Biochemist: The target is a bacterial DUF86 domain-containing protein: MSKNYTKQDSIILNLQRACEACIDLAMHIVAEQKFGLPQHSRDAFSLLEEHGVISSAVSKKMKAMVGFRNIAVHDYQQLNLGILQAIVEHHLDDFKQFTKAILDYAKKNS

The starting binder is a nanobody, numbered sequentially along its chain: QVQLQESGGGLVQAGGSLRLSCAASGSSIEDMVAGWYRQAPGKQREFVAISIGDTTGYAGSVKGRFTISRDNAKNTVYLQMNSLEPEDTAVYYCNVNDDEDSYWGQGTQVTVSA

Folding the sequences together gives this model.
């Protein structure tokens, strides 16, 4: 019962790690392909979208999830564990869609 | 550089309804996380509703009575509040977040009389 903070910290850490991995992948492709010089993580997703690496739908989902990560890291006290967990679980597929798009792109360009 | 303006608050009798609006200017909020929070006198600000992509979430105390929605063409977020109770009395704040910044409106007062 009183384990909500420990579960909450674990969920936030996993969300943070997932977002950072996706950001790192995006930044890597942008740099490798010379698509531009992103100032922020959302710029990297926009550059991938503009160059056809990810769809507009995937780009919007990723931008939303990194915005949610910002809330979870800085203001998680305002969200209860149930809401945090439900949103993360509902959007796990978003990370998979992004990763698949990156892998598909890498196969075509290897 | 997002500026948020809430409107639609006021005095309403218990059982009534209100719709809050949060108009954004400066930049599009379509790709941002949007939410509503409220603060009653002498209490900490508390979560009410969140919209992320095509997902919505609600605090238990408002679930089934409140609905968050968006109109991206108007760059606006809404909170439809039905079956209002005196415990819903608070200043309601609109919030949006991108990857680096959190933006808040000035708030709109909602007062629910018995």

Structural biologist: All the structures and binding outcomes here are computed predictions, not measurements.

Biochemist: The first step changes binder Asp98 to Trp. In CDR3, the aspartate forms a salt bridge with target Arg42 and a backbone hydrogen bond with Asn70. True or false: the variant is predicted to bind less tightly than the starting design.

Structural biologist: True, so we keep Asp98. Tryptophan rests against target Arg42 and Lys63, but both polar links disappear, as does binder Asp31's salt bridge to Lys63. Bulk seems a poor substitute for those interactions.

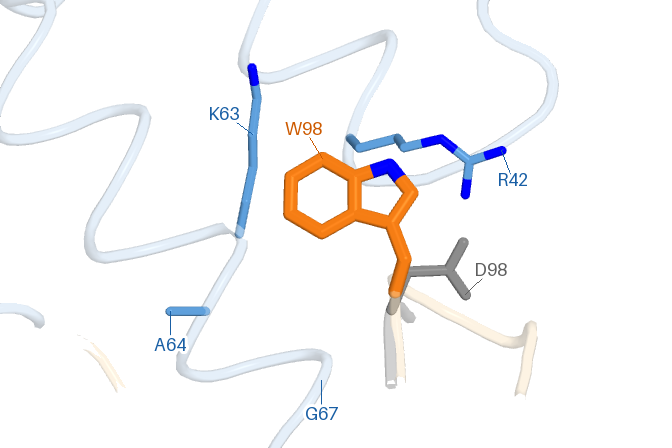
Binder Asp98 to Trp, with the old side chain gray, the new one orange, and target Arg42, Lys63, Ala64 and Gly67 blue. These views use one predicted model apiece and draw its polar contacts as dashes; the discussion ignores those that don't recur across predictions.

Biochemist: Binder Asp31, in CDR1, lies against target Lys63 and pairs with its charge. Explain what Asp31 to Tyr does to binding.

Structural biologist: Predicted binding is about unchanged, and Asp31 stays. Tyrosine gives up the salt bridge but lies against target Arg42 and Lys63, which may compensate.

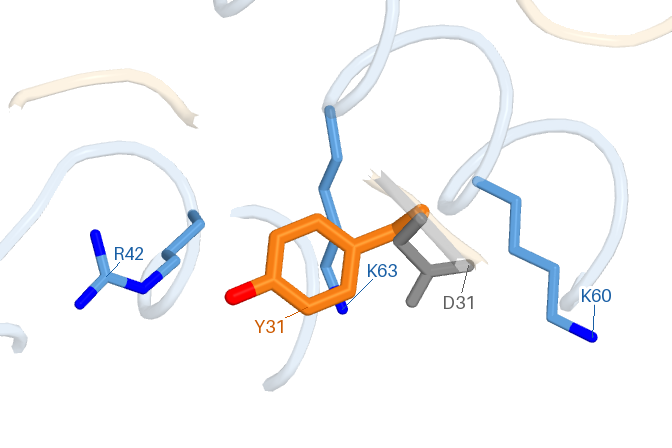
Binder Asp31 to Tyr, with target Arg42, Lys60 and Lys63.

Biochemist: Back to binder Asp98, the partner of target Arg42 and Asn70. Does Asp98 to Lys cost us anything?

Structural biologist: Yes, modelled binding weakens, so we drop it. Lysine touches target Arg42 without the salt bridge or the Asn70 bond, and neighbouring binder Asp99 and Glu100 lose contacts. A positive charge beside arginine may unsettle the loop.

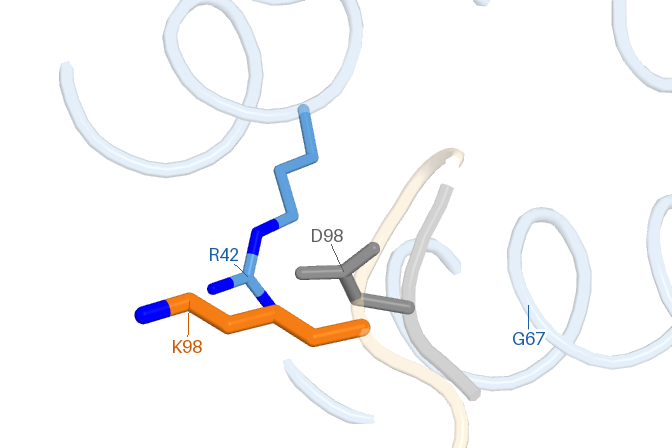
Binder Asp98 to Lys, with target Arg42 and Gly67.

Biochemist: Binder Gly53, in CDR2, only grazes target Ala64. True or false: Gly53 to Ile loosens predicted binding.

Structural biologist: False; it is predicted to bind more tightly and becomes the working design. Isoleucine nestles against target Lys61, Ala64, Met65 and His91, while binder Asp31 gains a hydrogen bond to Ala64, backbone to backbone. The hydrophobic side chain probably fills space that glycine leaves empty.

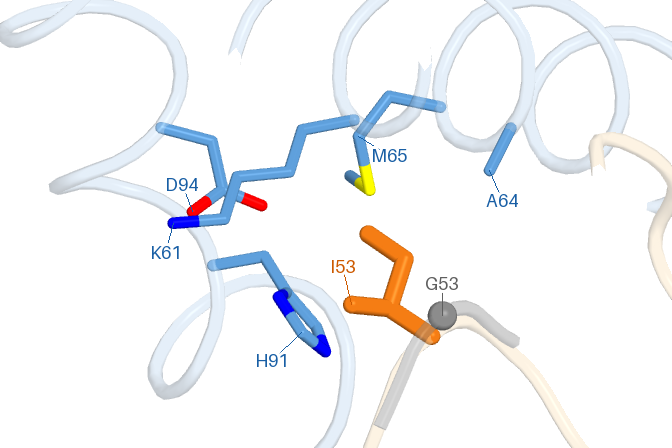
Binder Gly53 to Ile, with target Lys61, Ala64, Met65 and His91.

Biochemist: Next door, binder Ile52 sits against target Ala64, Met65, Phe68 and Ile87. What does Ile52 to Lys do?

Structural biologist: It greatly impairs predicted binding, so Ile52 stays. No reliable bound arrangement emerges, which leaves the new contacts unknown. Burying a charge in this hydrophobic patch is the likely problem.

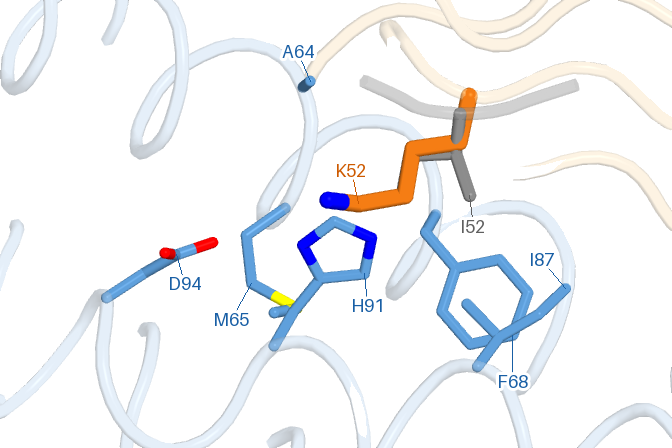
Binder Ile52 to Lys, with target Ala64, Met65, Phe68 and Ile87.

Biochemist: Binder Glu30, in CDR1, touches target Lys60 and forms a salt bridge with it. Is there a cost to Glu30 to Tyr?

Structural biologist: No, computed binding holds, though without a gain we keep Glu30. Tyrosine still leans on target Lys60, while binder Ile50 loses touch with target Ile87. This salt bridge appears replaceable.

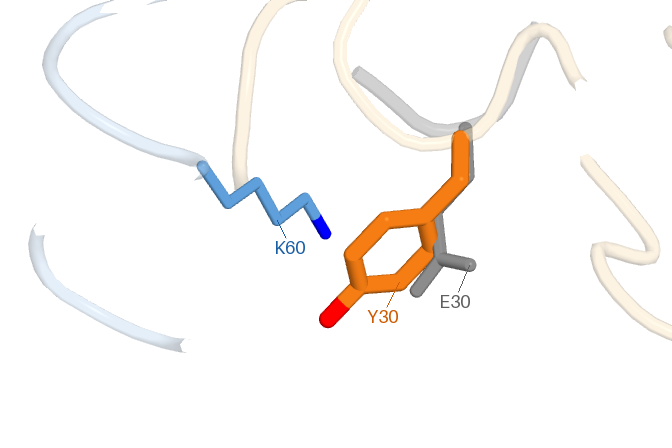
Binder Glu30 to Tyr, with target Lys60.

Biochemist: Binder Asp31 now touches target Lys60 and Lys63, with a salt bridge to Lys63 and the backbone bond to Ala64. True or false: Asp31 to Met is expected to bind less tightly than the working design.

Structural biologist: True, and we discard it. Methionine keeps the packing and backbone bond but loses the salt bridge. Binder Ile50 and Ile53 also slip from target Ile87 and Met65, respectively. Since tyrosine is tolerated here in the starting design, lost charge may be only part of the explanation.

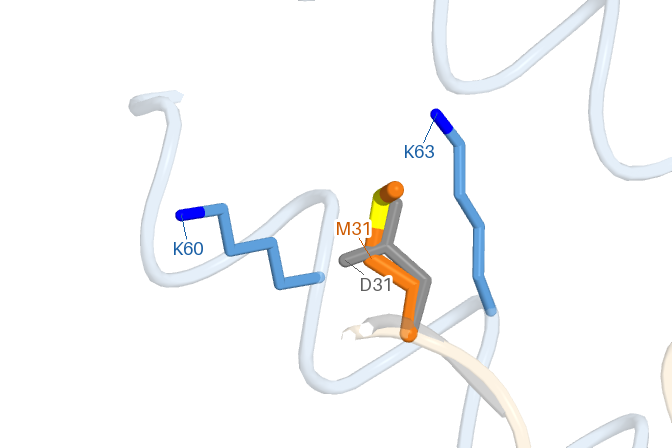
Binder Asp31 to Met, with target Lys60 and Lys63.

Biochemist: Binder Glu100, in CDR3, rests on target His40 and hydrogen-bonds to it. Explain the effect of Glu100 to Gln.

Structural biologist: Predicted binding stays about level, so Glu100 remains. Glutamine preserves both interactions, suggesting that they need no charge. Nearby, target Arg42 switches its salt bridge from binder Asp98 to Asp31.

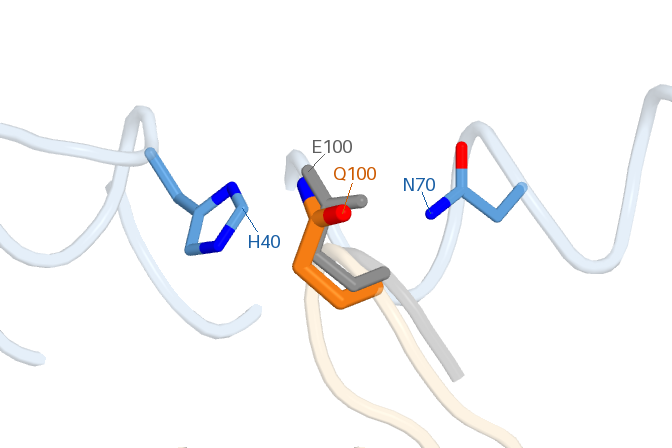
Binder Glu100 to Gln, with target His40 and Asn70.

Biochemist: Does shortening that same partner of target His40, with binder Glu100 to Ser, cost us anything?

Structural biologist: No, binding holds in the model, and the working design stays as it is. Serine keeps the hydrogen bond without the packing, so a small polar group seems sufficient.

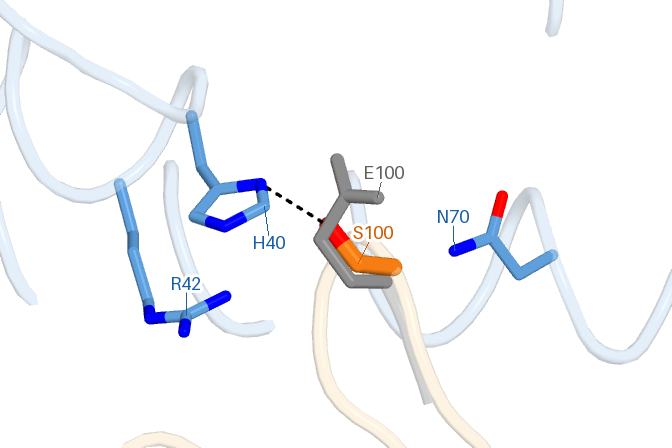
Binder Glu100 to Ser, with target His40, Arg42 and Asn70.

Biochemist: This step pairs binder Val33 to Ile with Ile52 to Val. Val33, in CDR1, meets target Gly67, Phe68 and Ile71; Ile52 meets Ala64, Met65, Phe68 and Ile87. True or false: the pair weakens predicted binding.

Structural biologist: True, by a wide margin, so neither is adopted. Ile33 adds contact with target Ala64, while Val52 retains only Phe68 and Ile87. Binder Asp31 loses its backbone bond to Ala64. The redistributed bulk may disturb the fit, but this step cannot tell us which change is responsible.

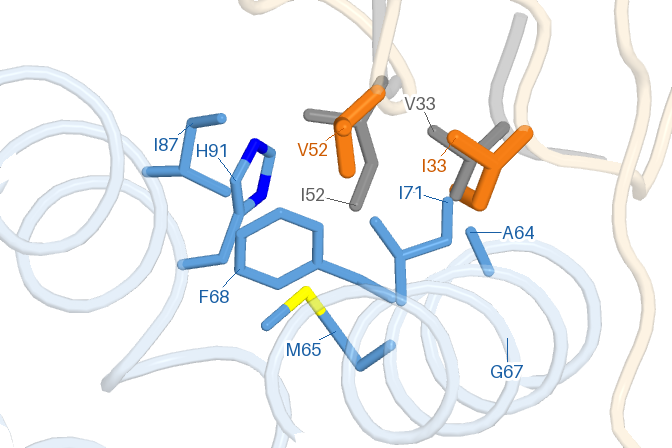
Binder Val33 to Ile and Ile52 to Val, with target Ala64, Gly67, Phe68, Ile71 and Ile87.

Biochemist: Binder Ile53 lies among target Lys61, Ala64, Met65 and His91. What does Ile53 to His do to binding?

Structural biologist: It impairs modelled binding, and we keep isoleucine. Histidine holds on to only target Lys61, and binder Asp31 again loses its backbone bond. A flat, polar ring probably fills this space less well than an aliphatic chain.

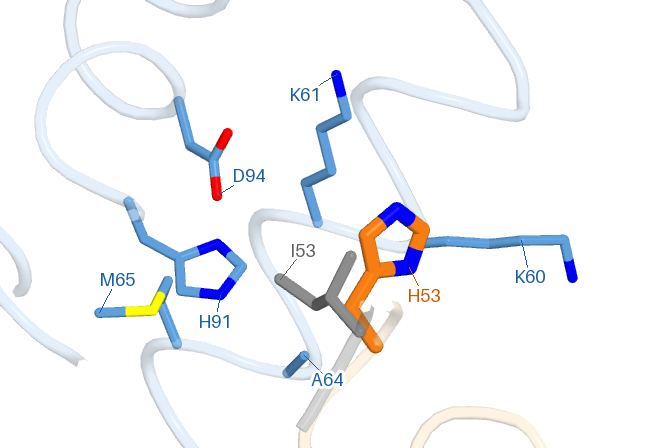
Binder Ile53 to His, with target Lys61, Ala64, Met65 and His91.

Biochemist: Binder Asn97, in CDR3, touches target Ile71. Do we lose anything with Asn97 to Ala?

Structural biologist: Yes, predicted binding falls, so Asn97 stays. Alanine still touches target Ile71, and the contacts offer no clear explanation.

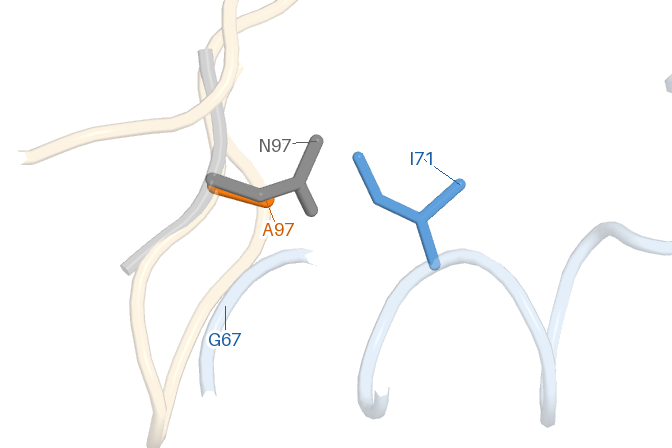
Binder Asn97 to Ala, with target Gly67 and Ile71.

Biochemist: Now binder Ile52 to Val comes with Thr55 to Ser, both in CDR2. Ile52 contacts target Ala64, Met65, Phe68 and Ile87; Thr55 hydrogen-bonds to target His90 and His91 and rests on the latter. True or false: this variant is expected to bind less tightly.

Structural biologist: False; predicted binding tightens, and both changes enter the working design. Val52 keeps target Phe68 and Ile87, Ser55 keeps the His91 hydrogen bond, and binder Asp31 gains a salt bridge to target Arg42. Smaller side chains may let the loop settle better, but neither change can take the credit alone.

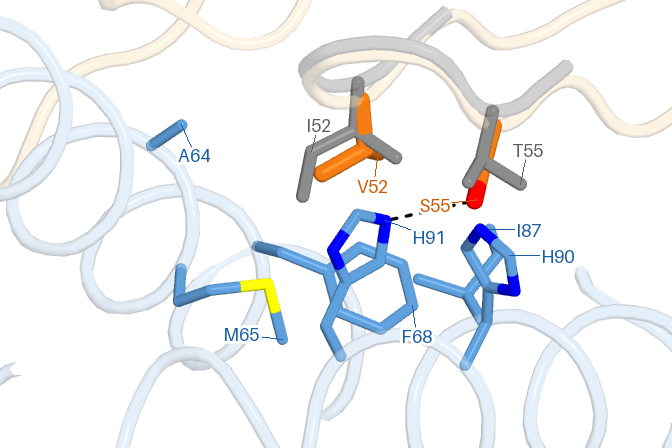
Binder Ile52 to Val and Thr55 to Ser, with target Phe68, Ile87, His90 and His91.

Biochemist: Binder Met32, in CDR1, just brushes target Arg42. Explain what Met32 to Lys does.

Structural biologist: It enhances computed binding and is carried forward. Lysine makes no lasting contact with the target, so the contacts leave this gain unexplained.

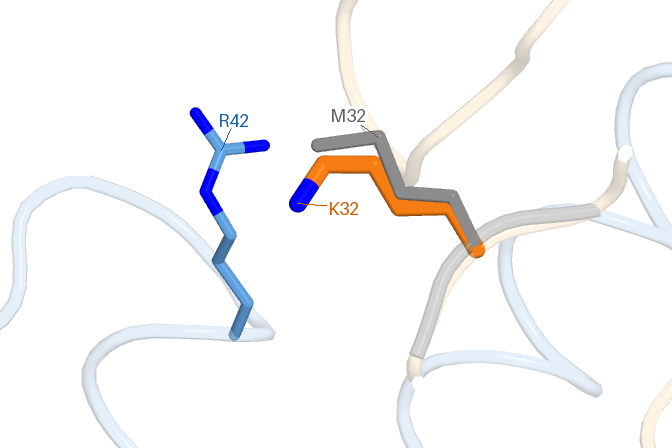
Binder Met32 to Lys, with target Arg42.

Biochemist: Binder Val52 sits on target Phe68 and Ile87. Does Val52 to Ser cost us anything?

Structural biologist: Yes, a great deal of predicted binding, so valine stays. Serine leaves both residues and only skims target Ala64 and His91, while binder Ile50 parts from target Ile71 and Leu79. Together with the lysine result, this suggests that position 52 needs a hydrophobic side chain.

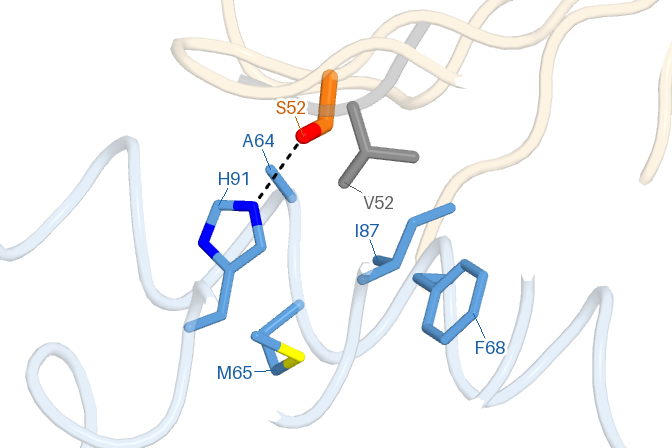
Binder Val52 to Ser, with target Ala64, Phe68, Ile87 and His91.

Biochemist: Take binder Val33 to Ile alone, where valine contacts target Gly67, Phe68 and Ile71. True or false: it is predicted to bind less tightly than the working design.

Structural biologist: True, far less tightly, and Val33 remains. Isoleucine touches target Ala64 and Phe68 but loses Gly67 and Ile71, and binder Ile50 comes away from Phe68 and Ile71. The extra carbon probably crowds a close fit against the helix, which could also explain the earlier pairing of Ile33 with Val52.

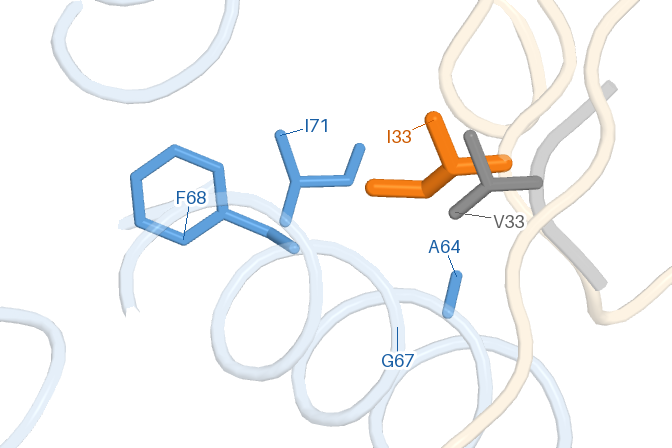
Binder Val33 to Ile, with target Ala64, Gly67, Phe68 and Ile71.

Biochemist: Binder Ile53 still contacts target Lys61, Ala64, Met65 and His91. What does Ile53 to Leu do?

Structural biologist: It leaves predicted binding about the same, so we retain Ile53. Leucine reaches the same target residues plus Lys60. Either aliphatic shape seems to suit this space.

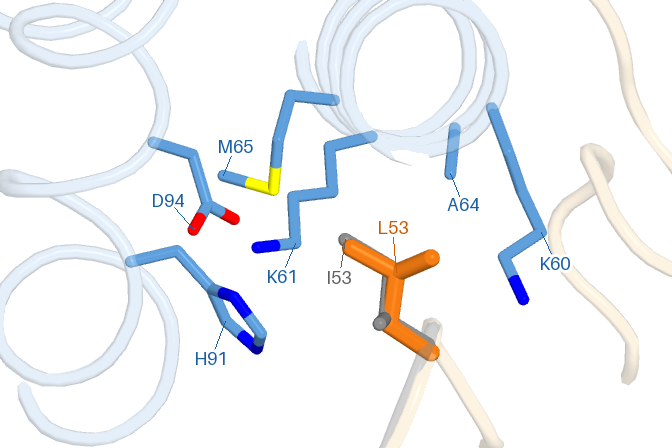
Binder Ile53 to Leu, with target Lys60, Lys61, Ala64, Met65 and His91.

Biochemist: Which design comes out best overall?

Structural biologist: The one carrying Met32 to Lys, Ile52 to Val, Gly53 to Ile and Thr55 to Ser. Its interface is modelled with confidence, and it is predicted to bind far better than the start.

Its sequence is: QVQLQESGGGLVQAGGSLRLSCAASGSSIEDKVAGWYRQAPGKQREFVAISVIDSTGYAGSVKGRFTISRDNAKNTVYLQMNSLEPEDTAVYYCNVNDDEDSYWGQGTQVTVSA

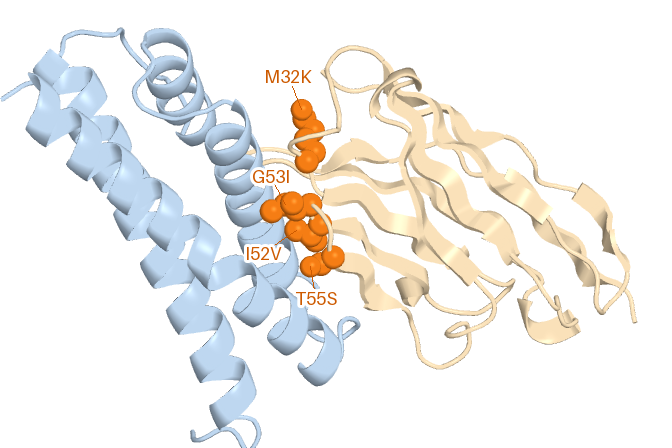
The final complex, with the target pale blue, the binder pale orange, and side chains that differ from the start as orange spheres.

Biochemist: So what does this target want from a binder?

Structural biologist: The predictions favor a closely fitted hydrophobic centre. Binder Val33, Ile50 and Val52 cover the helical surface around target Phe68, Ile71 and Ile87, and isoleucine or leucine at 53 fills the space by target Ala64 and Met65. Binder framework Phe47 extends the packing to target Leu79 and Ile83, though neither it nor Ile50 is varied.

Around that centre, they favor polar partners. Keep binder Asp31 by target Lys63, Asp98 by target Asn70, and Asn97 by target Ile71. Binder Asp99, also untested, hydrogen-bonds to target Ser41, Arg42 and Asn70. Binder Ser55, facing target His91, is favored together with Val52, and Lys32 helps for unclear reasons. Binder positions 30 and 100 are more forgiving.

The binder changes to avoid, on these predictions, are above all extra bulk at 33 and a charged or small polar residue at 52, followed by histidine at 53, methionine at 31, alanine at 97, and tryptophan or lysine at 98.